A binder for this site on Flowering locus T1, from Mesangiospermae, had to cover exposed leucine and phenylalanine side chains while accommodating the arginines and aspartates around them. Burying nonpolar surface is generally favorable, but a charged or polar group that loses its water needs a partner in return.

Target sequence: MSRLDPLIVSGVIGDVLDSFTRSIDFSVVYNNRVQVYNGCGLRPSQIVNQPRVDIGGDDLRTFYTMVMVDPDAPTPSNPNLREYLHWLVTDIPATTGANFGNEIIRYESPRPSLGIHRYIFVLFQQLDREVVNAPDIIDSRQNFNTRDFARFHNLNSPVAAVYFNCNREGGTGGRHL

Starting design, a helical minibinder of 67 residues: SRAERRRENEATARQILKYYRQKRAQGVSLEDTKEQVREQFRERGLLGRAANREILEFILEMLDEDA

Predicted starting complex, target first:
Amino acid sequence: MSRLDPLIVSGVIGDVLDSFTRSIDFSVVYNNRVQVYNGCGLRPSQIVNQPRVDIGGDDLRTFYTMVMVDPDAPTPSNPNLREYLHWLVTDIPATTGANFGNEIIRYESPRPSLGIHRYIFVLFQQLDREVVNAPDIIDSRQNFNTRDFARFHNLNSPVAAVYFNCNREGGTGGRHL
Amino acid sequence: SRAERRRENEATARQILKYYRQKRAQGVSLEDTKEQVREQFRERGLLGRAANREILEFILEMLDEDA
């Protein structure tokens, strides 16, 4: 990855992920029209409902796990819940999307109270179907560790990732009228 | 082997079928559900590969068996 990579510049590489090679198309679209791209800003009102997620590839028999995390919870200046797990979907067949997988942790809409939070979608290729079919240890969304989760389930390096920025709606700098 | 690939295709069909079974449970008719499956495969360009056509056939058969 180059030093101009948005995932490096944003600190997503470092705080959440190690360096990886993107190897599959991965699309996240809110409300059927708002395409997530690295570094874009979205308001909480735009991300209430789970997005459409589409995964590339050409072999339906390859399965993927997707996580959505916030490394800046509860605030970027003191992220002591890093990472907060917002969504976990396993067994997604290639060429399909999140709706075709097994939702282990349901989508919880981002509602940041202070600061600009990064919300990262990470995609992993599974070694086989059902390798993540009963995650034994996810009893809280708080203090999730994406790296440890991937290692535990033999998911290897990510195959794709995308993130957006989001802060509290209605104010720049926390101003309230 | 061919038998192993057929079993993999059947397992993949079952995973995809979970989504369409939810549609059936929500009241979408068998005929409309089967058309949604066919349209998904067409829209994603999947029908050029024999394995994908076999997966589609399994999904449609399993929907019929459910009915």

Structures and outcomes were computed rather than measured, with each change in binding reflecting how a structure prediction model rated the interface. Each mutant was made from the best design so far, called the working design, and compared with it.

Gln40Tyr/Arg49Lys increased predicted affinity and became the working design. In the binder's second helix, Gln40 had rested against target Phe100. Tyrosine kept that contact, reached target Thr96 and hydrogen-bonded to the backbone of Thr95, so a ring with a polar tip seemed to suit this mixed surface. In the following loop, Lys49 preserved the salt bridge to target Asp58 and added a hydrogen bond to its backbone. Either substitution could have supplied the gain.

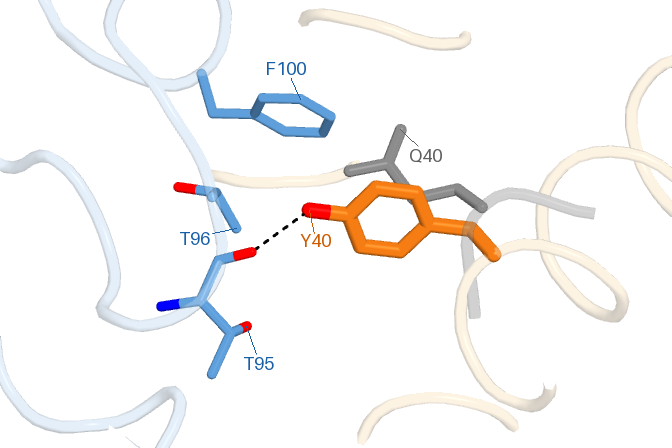
Gln40Tyr beside target Thr95, Thr96 and Phe100, with the old side chain in gray, the new one in orange and target residues in blue. Throughout, dashed lines are the polar contacts of just the one model drawn; the description keeps to bonds found in a majority of the models.

Ala51Asp scored about level with the working design and was not kept. This third-helix alanine had only grazed target Arg61, whereas aspartate lay against it and formed a salt bridge. Binder Asn9 meanwhile lost its hydrogen bond to the same arginine, so one polar interaction may simply have replaced another.

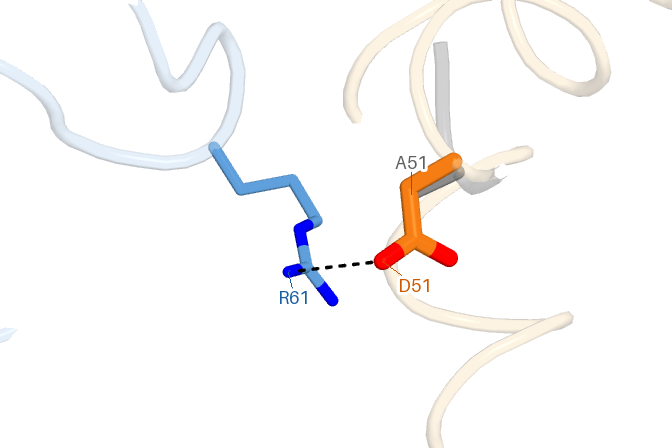
Ala51Asp with target Arg61.

With Lys18His, predicted affinity decreased. Lys18, in the first helix, had hydrogen-bonded to target Asn102, but histidine made no lasting contact, probably for lack of reach. Binder Gln15 also lost its bond to Asn102, although it gained contact with target Asp91.

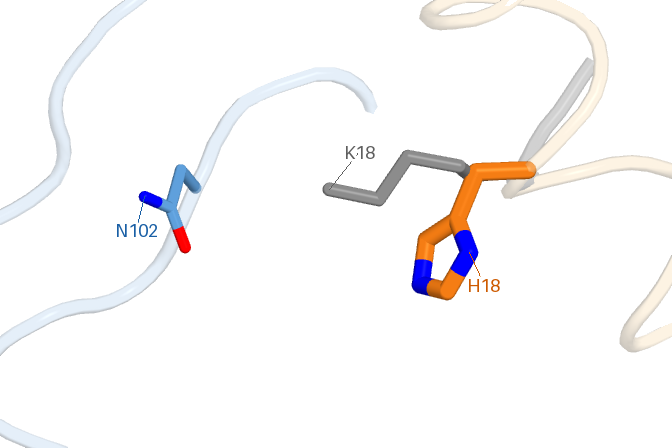
Lys18His with target Asn102.

Ala3Arg/Glu8Asp/Thr12Val, all in the first helix, left predicted affinity essentially unchanged and was set aside. Position 3 stayed off the interface, and the shorter Asp8 gave up the salt bridge from Glu8 to target Arg61. Val12, shaped much like threonine, still lay against target Leu60 and Phe63 and also reached Arg61. That packing may have offset the losses, which included contacts made by binder Ala11 and Gln15.

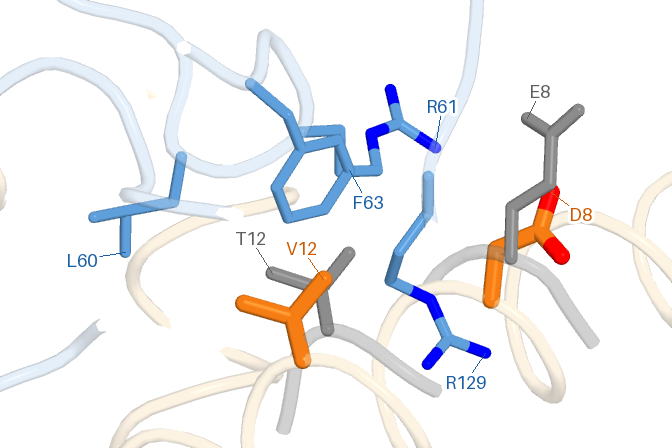
Thr12Val and Glu8Asp near target Leu60, Arg61, Phe63 and Arg129.

Lys18Gln/Tyr19Phe scored below the working design. Phe19 covered target Asn99 and Phe100 as tyrosine had, but Gln18 did not engage target Asn102, and binder Gln15 lost its hold on both Asn102 and Pro93. The resemblance to Lys18His pointed toward position 18, though a cost from removing the tyrosine hydroxyl could not be excluded.

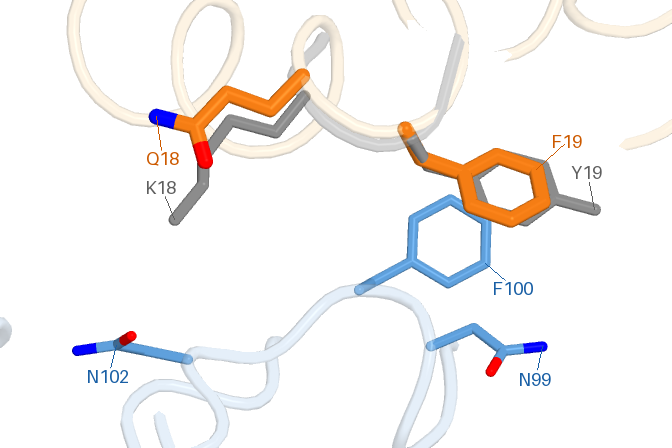
Tyr19Phe and Lys18Gln with target Asn99, Phe100 and Asn102.

Asn9Trp/Gln15Arg decreased predicted affinity sharply. Asn9 had hydrogen-bonded to target Arg61, while Gln15 had fitted against target Phe63 and Pro93 and bonded to Asn102 and the Phe100 backbone. The mutant could not be placed reliably on the target, leaving no new contacts to interpret. Two larger side chains on the first helix may have spoiled its fit.

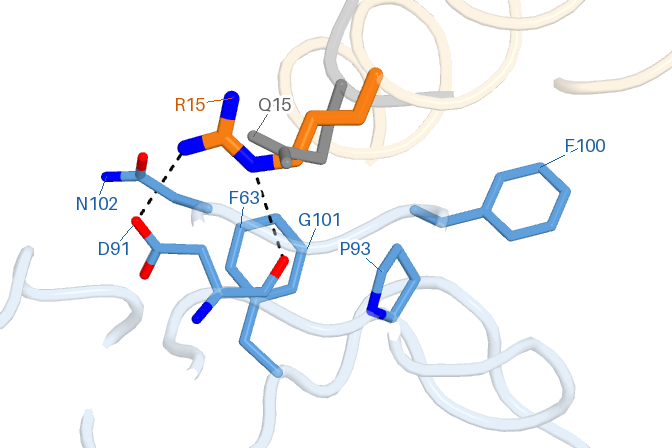
Gln15Arg with target residues including Phe63, Pro93, Phe100 and Asn102.

Lys18Ser scored below the working design. Serine made no stable contact, and target Asn102 again lost its hydrogen bonds to both binder positions 18 and 15. Histidine, glutamine and serine can all form hydrogen bonds, so lysine's advantage probably lay in its length, perhaps helped by its charge.

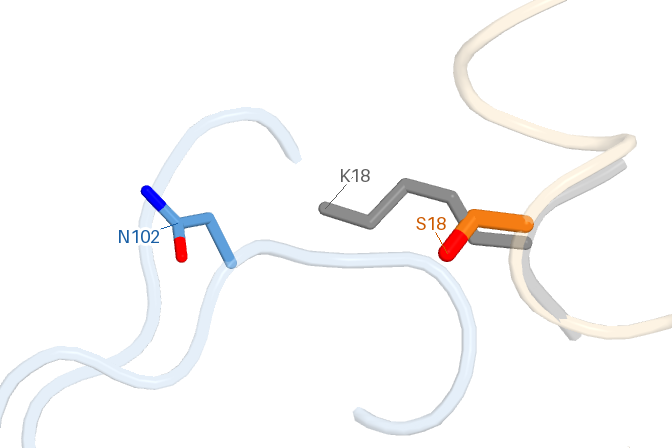
Lys18Ser with target Asn102.

Predicted affinity decreased with Arg5Trp/Tyr40Trp. Trp40 still touched target Thr95, Thr96 and Phe100, but lacked the tyrosine's backbone hydrogen bond. Near the start of the first helix, Trp5 settled against target Arg61, which lost its salt bridge to binder Glu8. Both regions thus traded polar interactions for packing, and this mutant could not show which trade was costly.

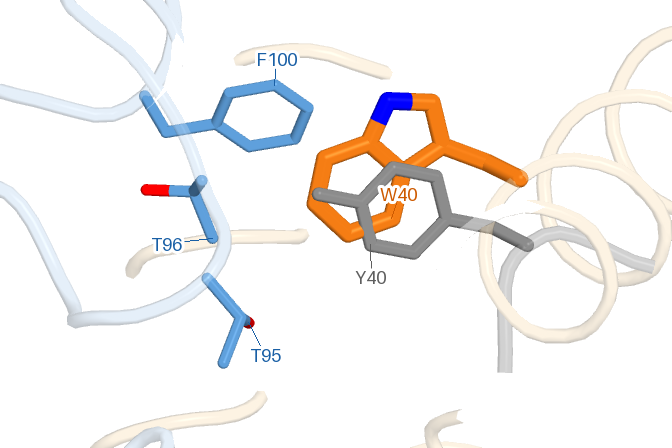
Tyr40Trp beside target Thr95, Thr96 and Phe100.

Glu8Trp made little difference to predicted affinity and was not adopted. Tryptophan spread across target Arg61, Asp128 and Arg129 and hydrogen-bonded to the Arg61 backbone. Aromatic rings often sit well against arginine, but here the new contacts apparently only repaid the loss of glutamate's salt bridge.

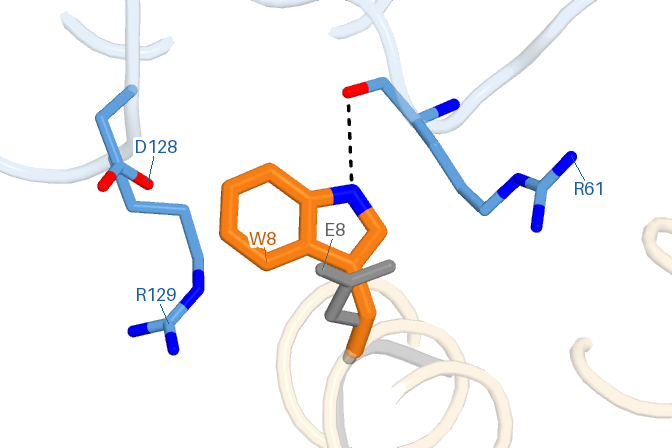
Glu8Trp with target Arg61, Asp128 and Arg129.

Asn52Leu/Ile55Leu scored far below the working design. Both original residues, in the third helix, had pressed against target Leu60, and the mutant gave no dependable bound structure. Leucine might seem a natural partner for leucine, but the result suggested that asparagine's polar amide, isoleucine's branching, or both mattered more than added hydrophobicity.

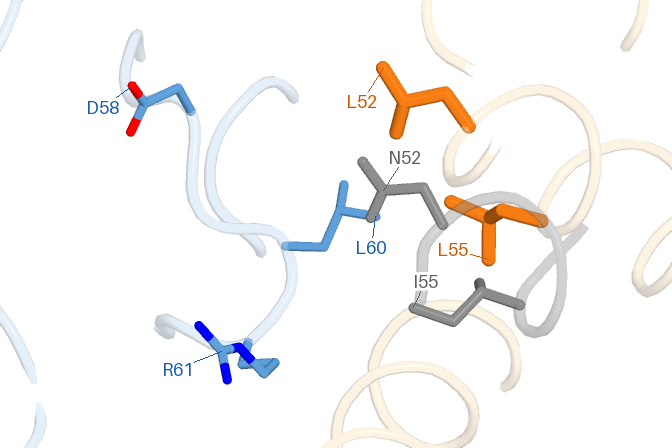
Asn52Leu and Ile55Leu with target Asp58, Leu60 and Arg61.

For Gln15Arg/Asp32Ser, predicted affinity decreased. Position 32, in the second helix, had no lasting target contact in either form. Arg15 touched target Pro93 and Gly101 but lost glutamine's contact with Phe63 and its hydrogen bonds to Phe100 and Asn102. Binder Lys18 also let go of Asn102, making position 15 the likelier cause.

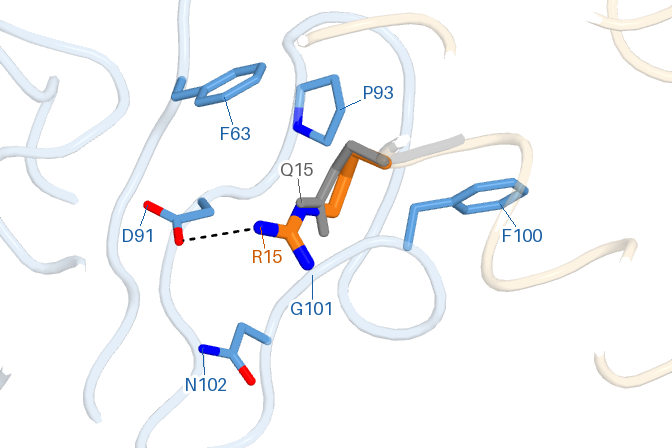
Gln15Arg near target Phe63, Pro93, Phe100, Gly101 and Asn102.

Arg5Trp on its own scored below the working design. Both side chains only brushed target Arg61, so the contacts did not explain the decrease. The result did show why the earlier Arg5Trp/Tyr40Trp loss could not simply be assigned to Trp40.

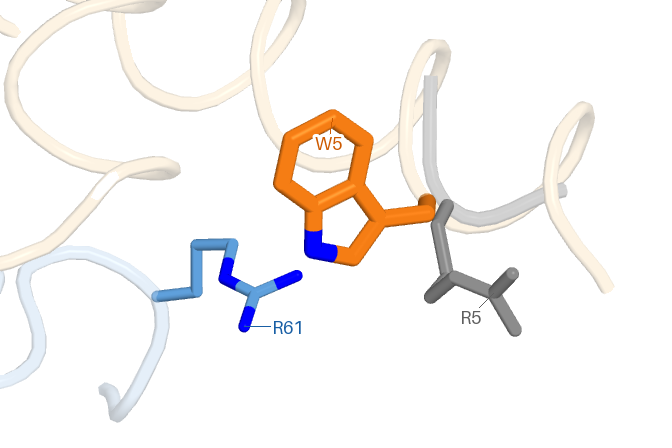
Arg5Trp with target Arg61.

Gln15Arg/Lys49Asn decreased predicted affinity. Arg15 lay along target Phe63, Asp91, Pro93, Gly101 and Asn102, yet made none of glutamine's hydrogen bonds. The short, neutral Asn49 also gave up the salt bridge to target Asp58. Arg15 was never tested alone, but every mutant carrying it lost ground, plausibly because its bulky, donor-only tip could not replace an amide that both donates and accepts hydrogen bonds.

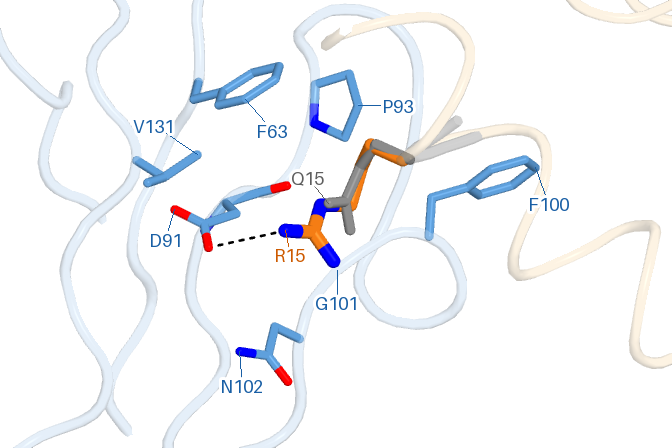
Gln15Arg with target residues including Phe63, Asp91, Pro93, Gly101 and Asn102.

Glu8Trp/Ala11Tyr/Ala51Asp scored above the working design and replaced it. Trp8 hydrogen-bonded to the backbone of target Arg61 and lay against Arg61, Phe63, Arg129, Glu130 and Val131. Where Ala11 had touched target Arg129, Tyr11 reached Phe63 and Val131. Asp51 supplied the salt bridge to Arg61 that position 8 could no longer make, although binder Asn9 lost its bond to that arginine and Tyr40 its contact with target Phe100.

Trp8 and Asp51 had each been neutral alone. Together they may have allowed broad aromatic packing while keeping the arginine's charge paired, but Tyr11 was never isolated and could also have accounted for the gain.

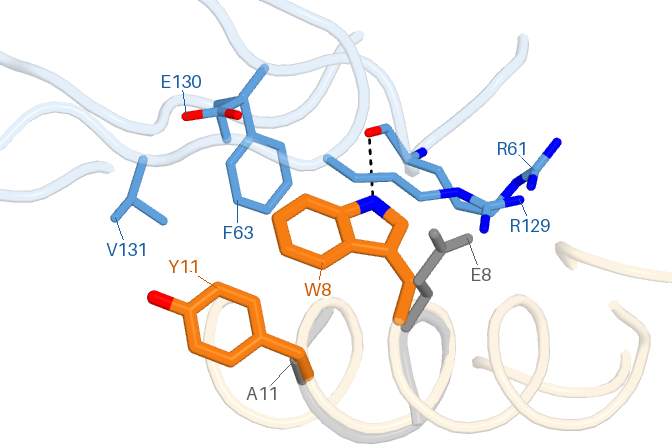
Glu8Trp and Ala11Tyr with target Arg61, Phe63, Arg129, Glu130 and Val131.

Against this working design, Lys18Ser/Asp51Tyr decreased predicted affinity. Ser18 again failed to bond to target Asn102. Tyr51 rested on target Asp59 and Arg61 but offered no charge for a salt bridge, and binder Trp8 lost its backbone hydrogen bond. Since Lys18Ser had already been unfavorable alone, the tyrosine's share remained uncertain.

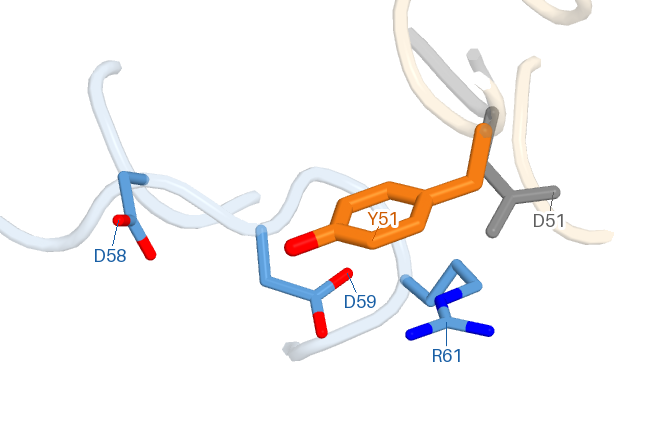
Asp51Tyr beside target Asp58, Asp59 and Arg61.

The loop mutant Leu46Ser/Lys49Ser scored below the working design. Leu46 had contacted target Leu60 and Lys49 had paired with Asp58, whereas the serines only skimmed target Thr95 and Asp58. New contacts from binder Ile16 to target Pro93 and from binder Tyr40 to target Phe100 were apparently not enough to compensate.

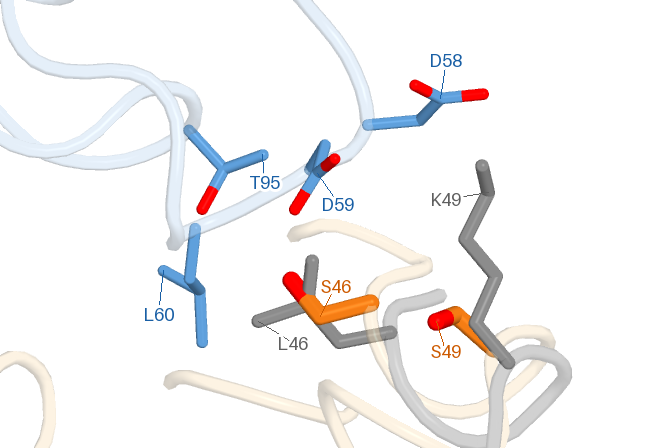
Leu46Ser and Lys49Ser near target Asp58, Asp59, Leu60 and Thr95.

Predicted affinity held roughly steady with Ala25Arg, and the working design was retained. This first-helix position made no lasting target contact as either alanine or arginine, which probably explained why the added length and charge mattered so little.

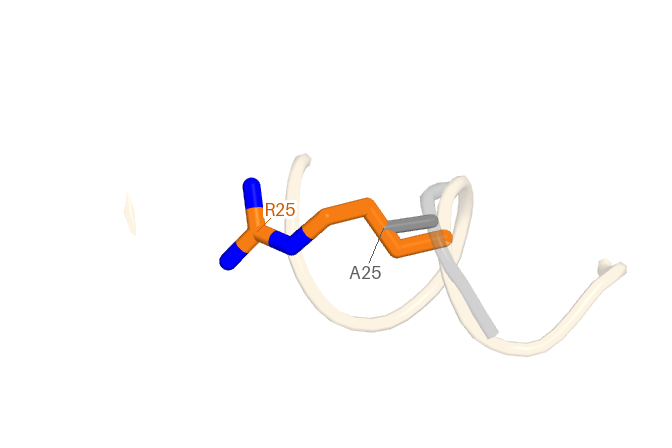
Ala25Arg, with no target residue near enough to be drawn.

Leu46Ala increased predicted affinity and was carried forward. Alanine gave up target Leu60 and scarcely reached Thr95, while binder Ile16 and Tyr40 gained the same contacts as in the double serine mutant. Binder Lys49 picked up target Asp59 but lost its Asp58 salt bridge, and Tyr40 lost its bond to the Thr95 backbone.

A smaller residue at position 46 may have let the neighboring helices settle against the target. Neither the leucine contact nor the salt bridge was indispensable, so the serines' disadvantage perhaps came from polarity at 46 or from removing the long lysine at 49.

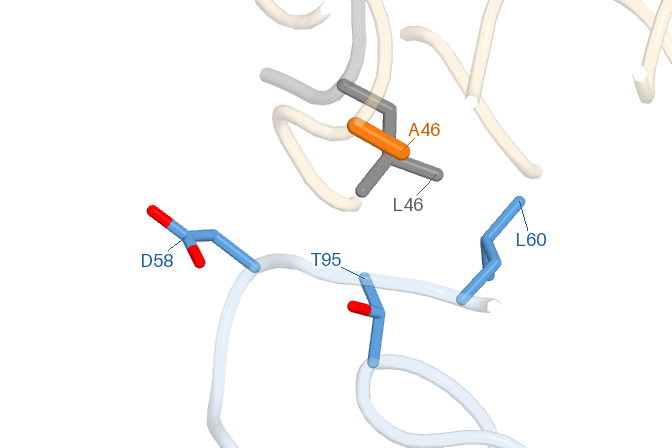
Leu46Ala near target Asp58, Leu60 and Thr95.

The best design overall carried Glu8Trp/Ala11Tyr/Gln40Tyr/Leu46Ala/Arg49Lys/Ala51Asp and scored far above the starting design, with a confidently predicted interface.

Final design: SRAERRRWNEYTARQILKYYRQKRAQGVSLEDTKEQVREYFRERGALGKADNREILEFILEMLDEDA

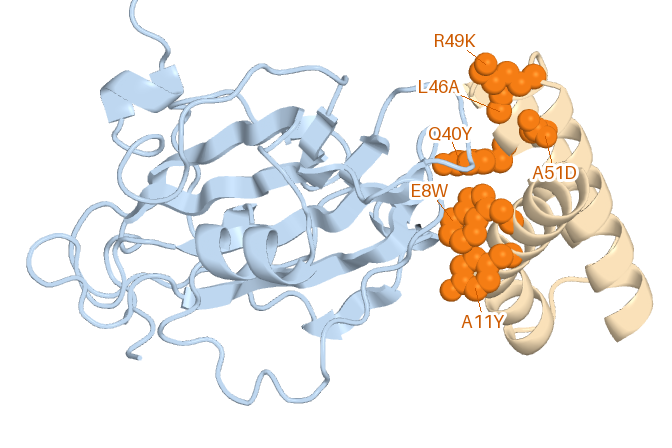
The whole final complex, with the target in pale blue, the binder in pale orange and the side chains that differ from the start as orange spheres.

The predictions favored a binder that covered the target's nonpolar side chains from several directions. Binder Thr12, Ile16, Phe41, Asn52 and Ile55 surrounded target Leu60, while Ile16 and the tyrosines at 19, 20 and 40 covered target Phe100. Aromatic rings at 8 and 11 extended the interface over target Phe63, and were favored in combination with an aspartate at 51 to pair with target Arg61.

The polar contacts appeared to depend on reach and shape. The models preferred glutamine at 15 and lysine at 18, both bonded to target Asn102. The best design also kept Arg44 paired with target Asp54 and the Asn52 amide bonded to the target backbone, and its loop held a small alanine at 46 and a long lysine at 49. The predictions argued against shorter side chains at 18 and tryptophan at 5, and, from combined substitutions only, against arginine at 15, leucines at 52 and 55 together, and serines at both 46 and 49.